The target was the YcxB family protein of Campylobacter concisus: MLKREQEIVIYDDEVLFVTATSKVHFSFSAFLGTCETDDFVALVLKEGSFLYIPKESLNKKSQEILEFLEEKIG

Starting antibody Fv, with heavy (HC) and light (LC) chains each numbered sequentially: VH: QVQLVQSGAEVKKPGSSVKVSCKASGYTFDLYMLSWVRQAPGQGLEWIGGIIVYFDYPNYNAKFQGRVTITVDKSTTTAYMELSSLRSEDTAVYFCARNDNDYFYPSMDVWGQGTTVTVSS VL: DIQMTQSPSSLSASVGDRVTITCKASQSIIEGLAWYQQKPGKAPKFLIYAADILASGVPDRFSGSGSGTDFTLTISSLQPEDFATYFCQQNLKSPYTFGQGTKLEIK

A model of the two together, with the target as the first chain:
Amino acid sequence: MLKREQEIVIYDDEVLFVTATSKVHFSFSAFLGTCETDDFVALVLKEGSFLYIPKESLNKKSQEILEFLEEKIG
Amino acid sequence: QVQLVQSGAEVKKPGSSVKVSCKASGYTFDLYMLSWVRQAPGQGLEWIGGIIVYFDYPNYNAKFQGRVTITVDKSTTTAYMELSSLRSEDTAVYFCARNDNDYFYPSMDVWGQGTTVTVSS
Amino acid sequence: DIQMTQSPSSLSASVGDRVTITCKASQSIIEGLAWYQQKPGKAPKFLIYAADILASGVPDRFSGSGSGTDFTLTISSLQPEDFATYFCQQNLKSPYTFGQGTKLEIK
């Protein structure tokens, strides 16, 4: 399946989802929670989508970011 | 190979309930949303609802308010849709479909074969 | 609910023709639109998501375009296996509503 290029930016008060054609702001209340695979942290939207963040793109901060997201989302 | 296999055809009387199953295989069941869609004879497609499997979190089309229940059994990788208080206009083919999770627009990338439900007196 | 309206409801075409089907949303859905192909007695088949991205295994004679409210599915050179009913679906906001379908028949 071909995928559109995308970027996920995590701010203190929101998550920003950016593509070549759109910019979508998600409040933390839009998410059900997070889950983790071997290679990814996933943010799960109440509407059913999973936003995957490769752990490699988080470098050494993956645990810190997961803890932050868990605090903000629940 | 990703596959969704549904339970067999049902004939029901008005006022009764039907529960359709959808057995998933070939992928990590918990990491996808799964939807239910119906198609009345000669008609278009209608989204009934879906479930975010990991969190056991259903969403329903308000049109089916109070009559539909969507559940999962993670141990058997099976989803269920139960529709109660059946009417003749509920006669349709009922499909389960896996929602694509590669993008934030949840499209339906894999479909079950369909289950015909006929409601007649 | 977001209403999806397809045009035309049916059309006849010949093998080799260029075919265009449109889908209009009652409010902006950005690029949250998918296209499906359905043959009689079969489940829908996933063709296009995010308005213009082909699903895996879909021939490149299929293309999608549009954003906002107006969307187009194009088949550049119709093949015998393309005679089917086509549905659009908005995927931005639940309930994820479908267009009424466009039946493409052999001329």

All structures and binding effects were predicted, not measured.

## Variant 1

All told, HC L31V/Y57W/N59D with LC I53V was predicted to bind more weakly than the starting parent sequence. Originally, HC Leu31, HC Tyr57 and LC Ile53 rested against target Thr37, Leu32 and Arg4, respectively, and HC Asn59 hydrogen-bonded to the target Lys46 backbone. The variant could not be placed reliably, leaving the cause unresolved.

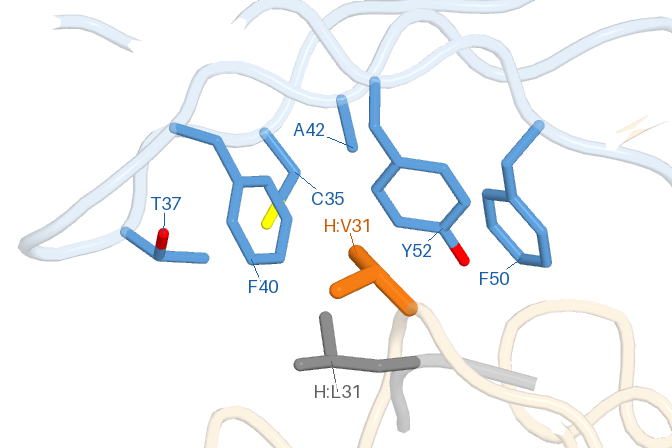
HC L31V near target Cys35, Thr37 and Phe50, with the old side chain gray, the new one orange and target residues blue. The close-ups each come from a single predicted structure, whose polar contacts are dashed; the discussion ignores those that don't recur across predictions.

## Variant 2

Against the parent sequence, HC Y103N/Y105P with LC Y49H/S56T was computed to be about equivalent. In CDR-H3, Asn103 gave up the tyrosine's hydrogen bond to target Arg4 and its packing against Arg4, Phe17 and Thr19, while position 105 still skimmed target Ser49. LC His49 lost contact with target Met1, which LC Thr56 now brushed. The lost contacts appeared dispensable in this combination.

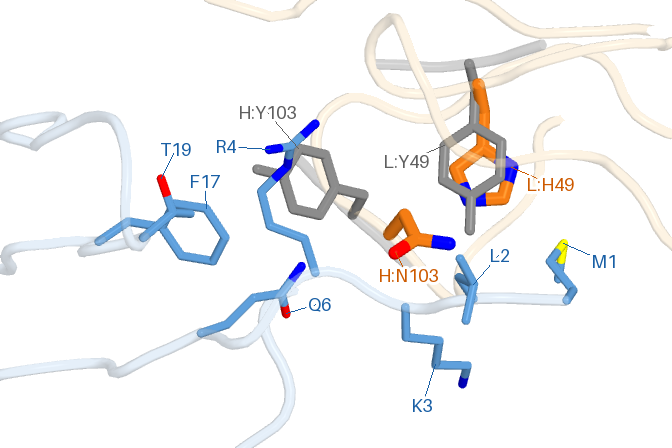
HC Y103N and LC Y49H near target Met1, Arg4, Phe17 and Thr19.

## Variant 3

HC I52V amounted to a neutral mutation for predicted binding. In CDR-H2, isoleucine had contacted target Leu32, Val44, Lys46 and Gly48, whereas valine met Leu32 and Phe50. The smaller branched side chain apparently sufficed for this largely hydrophobic patch.

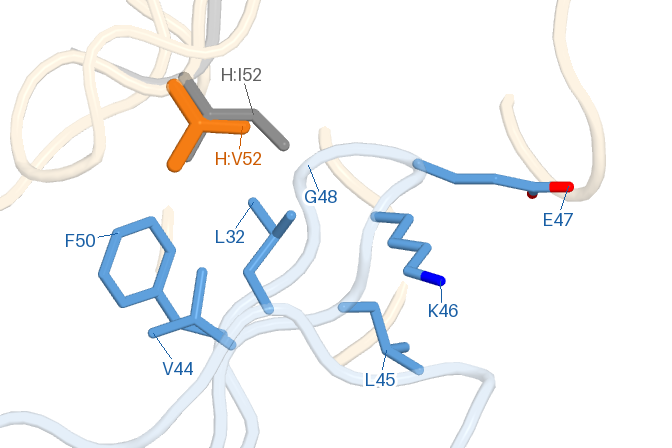
HC I52V near target Leu32, Val44, Lys46, Gly48 and Phe50.

## Variant 4

In the model, LC L92N left the antibody no better or worse at binding. This CDR-L3 position went from having no lasting contact to grazing target Glu47. Elsewhere, LC Tyr96 lost its hydrogen bond to the Glu47 side chain without evident cost.

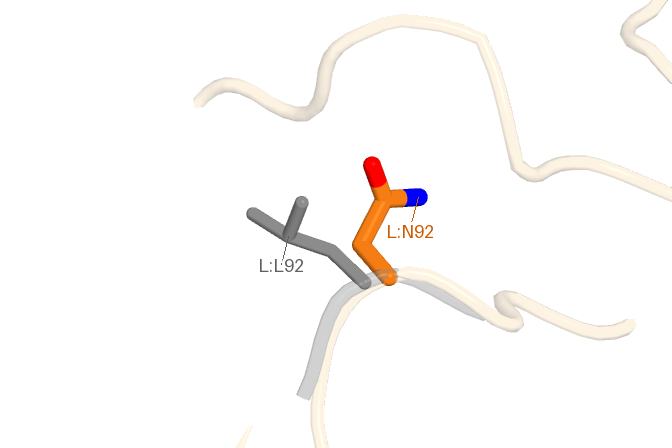
LC L92N, with no target residue close enough to draw.

## Variant 5

HC Y103T made the predicted association neither tighter nor looser. Threonine kept none of the tyrosine's contacts with target Arg4, Phe17 and Thr19, while HC Tyr57 gained packing against target Lys46. As in variant 2, the ring at position 103 seemed unnecessary despite its extensive contacts.

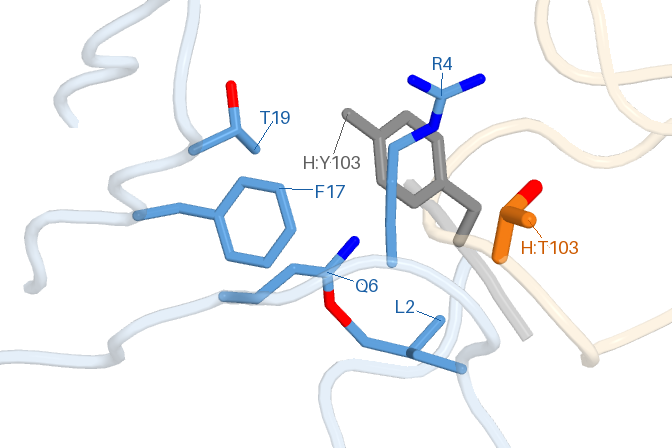
HC Y103T near target Arg4, Phe17 and Thr19.

## Variant 6

Overall, LC Y96W was predicted to bind much like the parent sequence. The CDR-L3 tyrosine had hydrogen-bonded to the backbone and side chain of target Glu47, which tryptophan scarcely reached. Either those bonds mattered little or new contacts compensated, including a salt bridge between LC Glu31 and target Arg4.

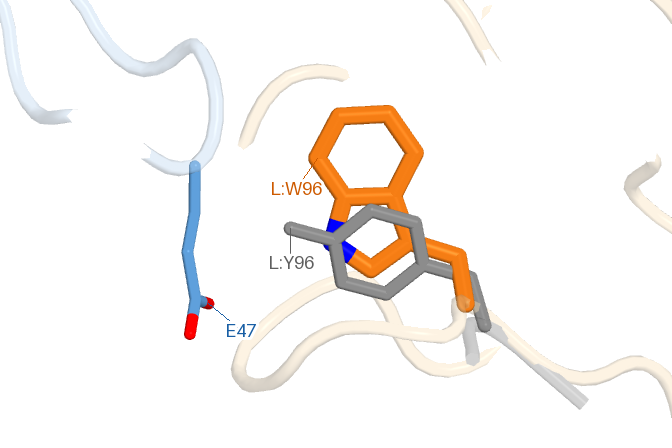
LC Y96W beside target Glu47.

## Variant 7

Relative to the parent sequence, LC S94L was computed to bind better and was carried forward. In CDR-L3, serine had only brushed target Glu47, whereas leucine packed against it, plausibly covering the nonpolar part of the glutamate. Contacts also shifted elsewhere: HC Asp102 gained target Met1, and HC Phe104 exchanged packing with target Val24 for Ser49.

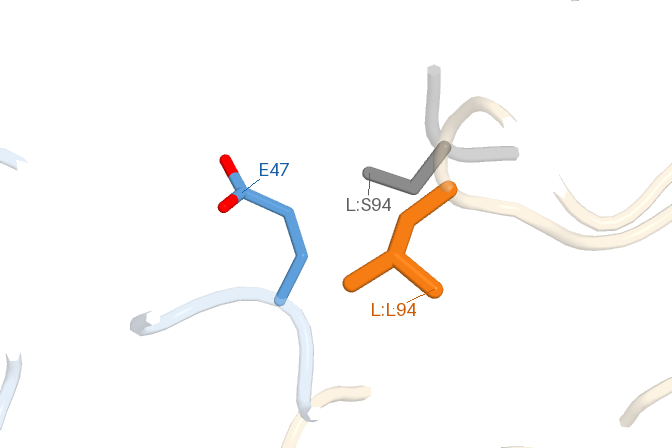
LC S94L beside target Glu47.

## Variant 8

On the new parent sequence, HC I52V again represented a neutral change in predicted binding. Valine retained target Leu32 and Gly48 but lost Lys46 and Phe50. Nearby, a new backbone hydrogen bond between HC Asn101 and target Phe50 may have offset the one lost between HC Phe104 and target Ser49.

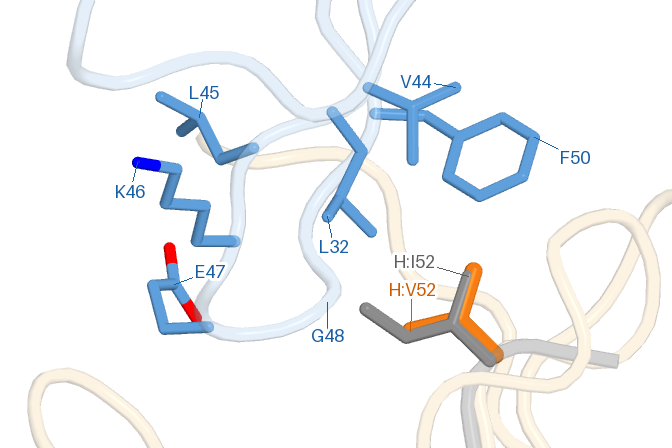
HC I52V near target Leu32, Lys46, Gly48 and Phe50.

## Variant 9

As modelled, HC F55L left the antibody far worse at binding. The CDR-H2 phenylalanine had lain against target Leu32, Gly33 and Val44, and the variant had no dependable binding arrangement. A flat ring probably covered the surface at the glycine in a way that branched leucine could not.

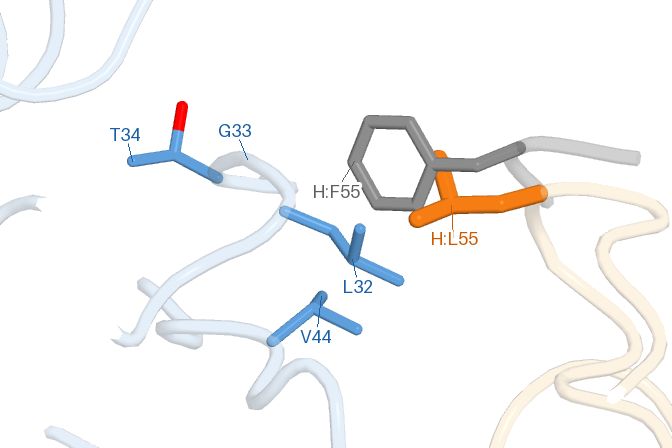
HC F55L near target Leu32, Gly33, Thr34 and Val44.

## Variant 10

HC I52V/F55Y/D102E/P106L loosened the predicted association. Val52 kept only target Leu32, while Tyr55 preserved the ring's packing and added a hydrogen bond to the target Thr34 backbone. In CDR-H3, Glu102 largely withdrew from target Met1, and Leu106 settled against target Gly48 and Ser49. Because I52V alone was neutral, the cost probably came from the other mutations or their combination, despite the added contacts.

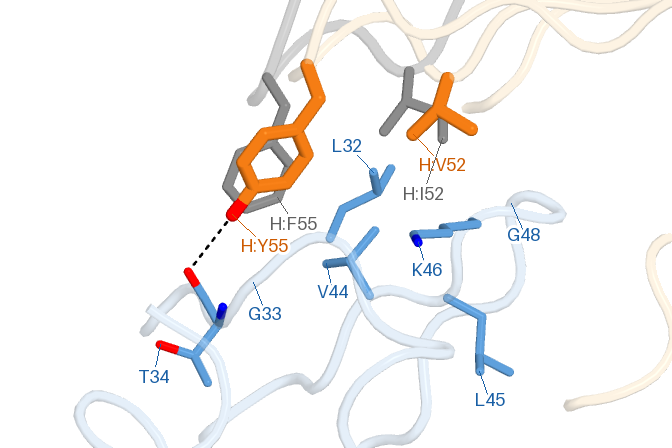
HC I52V/F55Y near target Leu32, Gly33, Thr34 and Val44.

## Variant 11

Taken together, HC I52V/D100W with LC N91D/Y96F was predicted to bind more strongly, and it became the parent sequence. HC Val52 kept target Leu32 and Phe50 but lost Lys46 and Gly48. LC Phe96, lacking a hydroxyl, lost the bond to the target Glu47 backbone. Neither HC Trp100 nor LC Asp91 engaged the target consistently.

Elsewhere, HC Asn101 gained packing with target Ser49 and a hydrogen bond to the Phe50 backbone, and HC Asp102 moved from target Met1 to Lys3. The benefit may therefore have come from repositioning CDR-H3, although no single mutation could be credited.

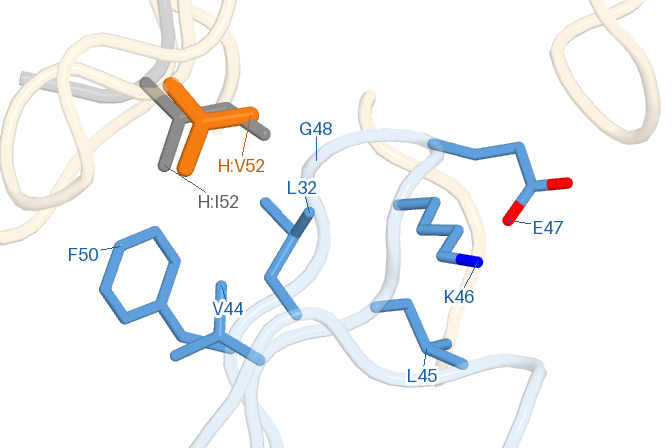
HC I52V near target Leu32, Lys46, Gly48 and Phe50.

## Variant 12

Compared with this parent sequence, HC M33L was computed to bind worse. Either side chain at this CDR-H1 position contacted target Gly48, but HC Val52 and Asn101 lost packing against target Phe50, and Asn101 also lost target Ser49. Flexible, unbranched methionine may have accommodated its neighbours better.

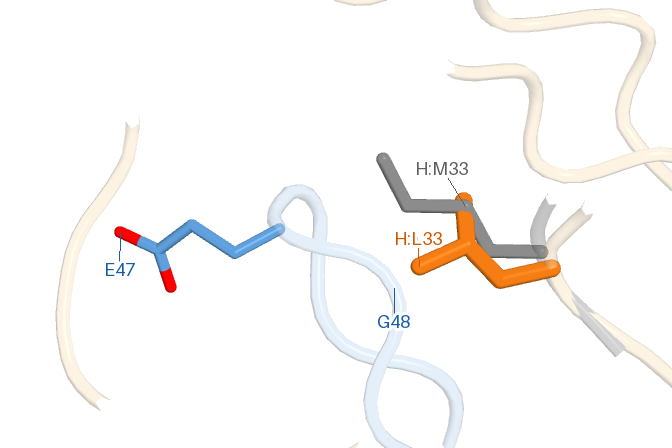
HC M33L near target Glu47 and Gly48.

## Variant 13

HC P58A amounted to a large downgrade in predicted binding. Neither residue made sustained contact with the target, and changes elsewhere, including lost packing between HC Asp102 and target Lys3, did not clearly explain the drop. Proline's constrained backbone may have held CDR-H2 in shape.

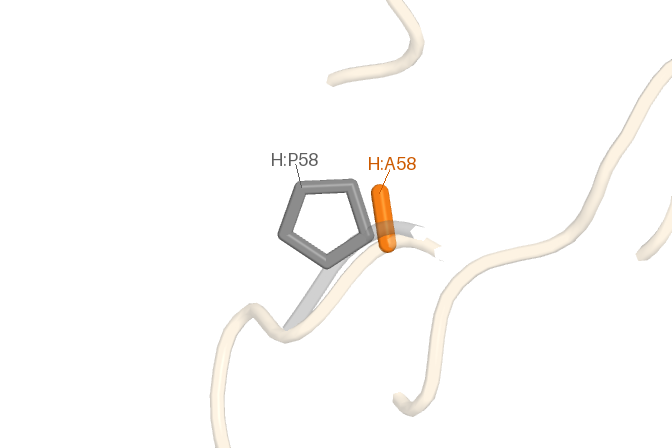
HC P58A, with no target residue close enough to draw.

## Variant 14

In the model, HC L31W left the antibody much poorer at binding. The CDR-H1 leucine had lightly touched target Cys35, Thr37, Phe50 and Tyr52. Tryptophan packed against Thr37, but HC Val52 lost target Phe50, HC Asn101 lost target Ser49, and the HC Asp102 backbone lost its hydrogen bond to target Gln6. The bulky ring may have displaced the adjacent loops.

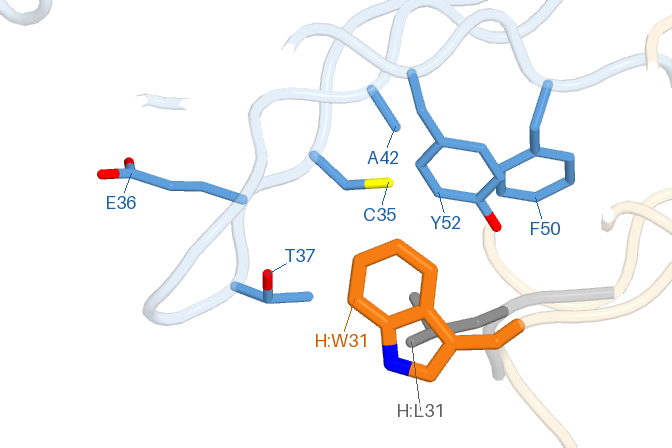
HC L31W near target Cys35, Thr37, Phe50 and Tyr52.

## Variant 15

HC F29S rendered the predicted association far weaker. Neither side chain held a contact with the target, yet HC Val52, Asn101 and Asp102 suffered the same losses as in variant 14, while HC Leu31 pressed against target Cys35 and Phe50. Phenylalanine probably supported CDR-H1 from within, a role that small, polar serine could not fill.

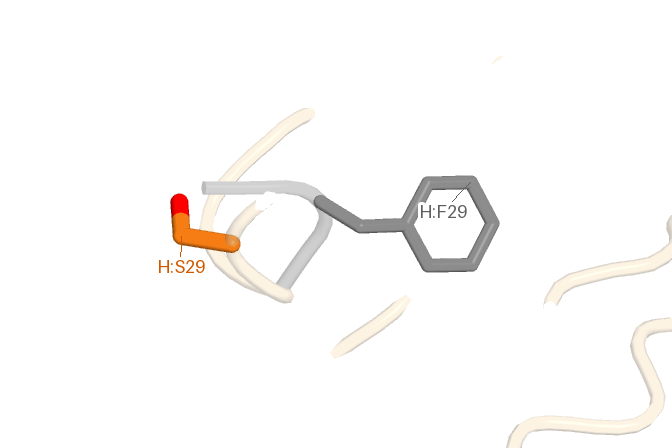
HC F29S, with no target residue close enough to draw.

## Variant 16

All told, HC V52S was predicted to bind far more weakly. Valine had rested against target Leu32 and Phe50, and no trustworthy complex emerged with serine. Since isoleucine and valine had been interchangeable, this site appeared to need hydrophobic bulk more than an exact size.

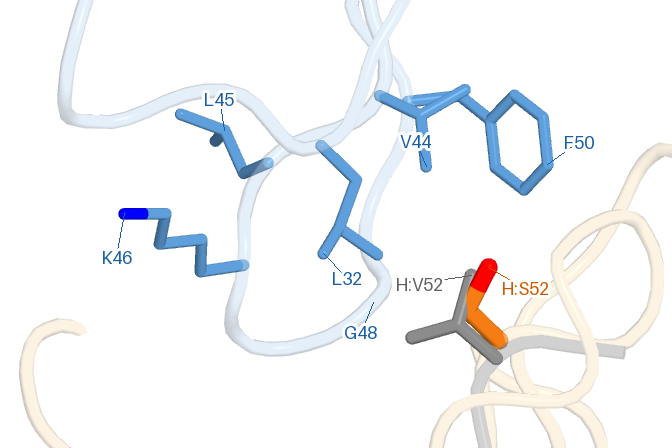
HC V52S near target Leu32, Val44 and Phe50.

## Variant 17

Against the parent sequence, HC F55I/Y57D/D102T/F104I was computed to bind far worse. HC Phe55 and Tyr57 had covered the patch around target Leu32, HC Asp102 had formed a salt bridge with target Lys3, and HC Phe104 had contacted target Phe17, Val24 and Phe26. The variant's placement was too uncertain to assign contacts. Losing aromatic packing was a plausible cause, consistent with variant 9, but individual effects could not be separated.

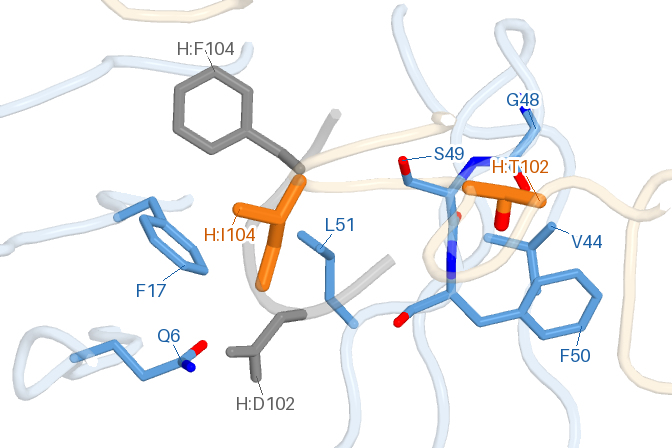
HC D102T/F104I, laid onto the pose of the parent sequence, near target Gln6, Phe17, Ser49 and Phe50.

## Best design and target preferences

Variant 11, carrying HC I52V/D100W and LC N91D/S94L/Y96F relative to the start, was the best overall: VH: QVQLVQSGAEVKKPGSSVKVSCKASGYTFDLYMLSWVRQAPGQGLEWIGGIVVYFDYPNYNAKFQGRVTITVDKSTTTAYMELSSLRSEDTAVYFCARNWNDYFYPSMDVWGQGTTVTVSS VL: DIQMTQSPSSLSASVGDRVTITCKASQSIIEGLAWYQQKPGKAPKFLIYAADILASGVPDRFSGSGSGTDFTLTISSLQPEDFATYFCQQDLKLPFTFGQGTKLEIK

It was predicted to bind far better than the starting Fv, with moderate confidence in the modelled interface.

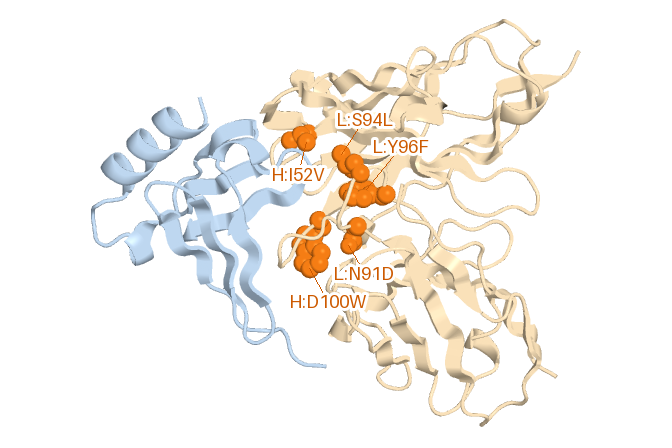
The final complex, with the target pale blue, the binder pale orange and side chains differing from the start as orange spheres.

The predictions favored a hydrophobic CDR-H2 against target Leu32, Gly33, Val44 and Phe50, with valine or isoleucine at HC 52 and phenylalanine at HC 55. They also favored HC Met33 over leucine beside target Gly48, and LC Leu94 over serine beside target Glu47. In CDR-H3, the best design used polar Asn101 at the target Phe50 backbone, acidic Asp102 at target Lys3 and aromatic Phe104 at target Phe17, Val24 and Phe26, although none was mutated alone. HC Trp100, LC Asp91 and LC Phe96 were favored only as a group with HC Val52, while HC 103, LC 92 and LC 96 tolerated the replacements tried.

The predictions argued against serine at HC 52, an aliphatic residue at HC 55 and bulky tryptophan at HC 31. They also favored preserving HC Phe29 and Pro58, which probably shaped the binding loops without directly engaging the target.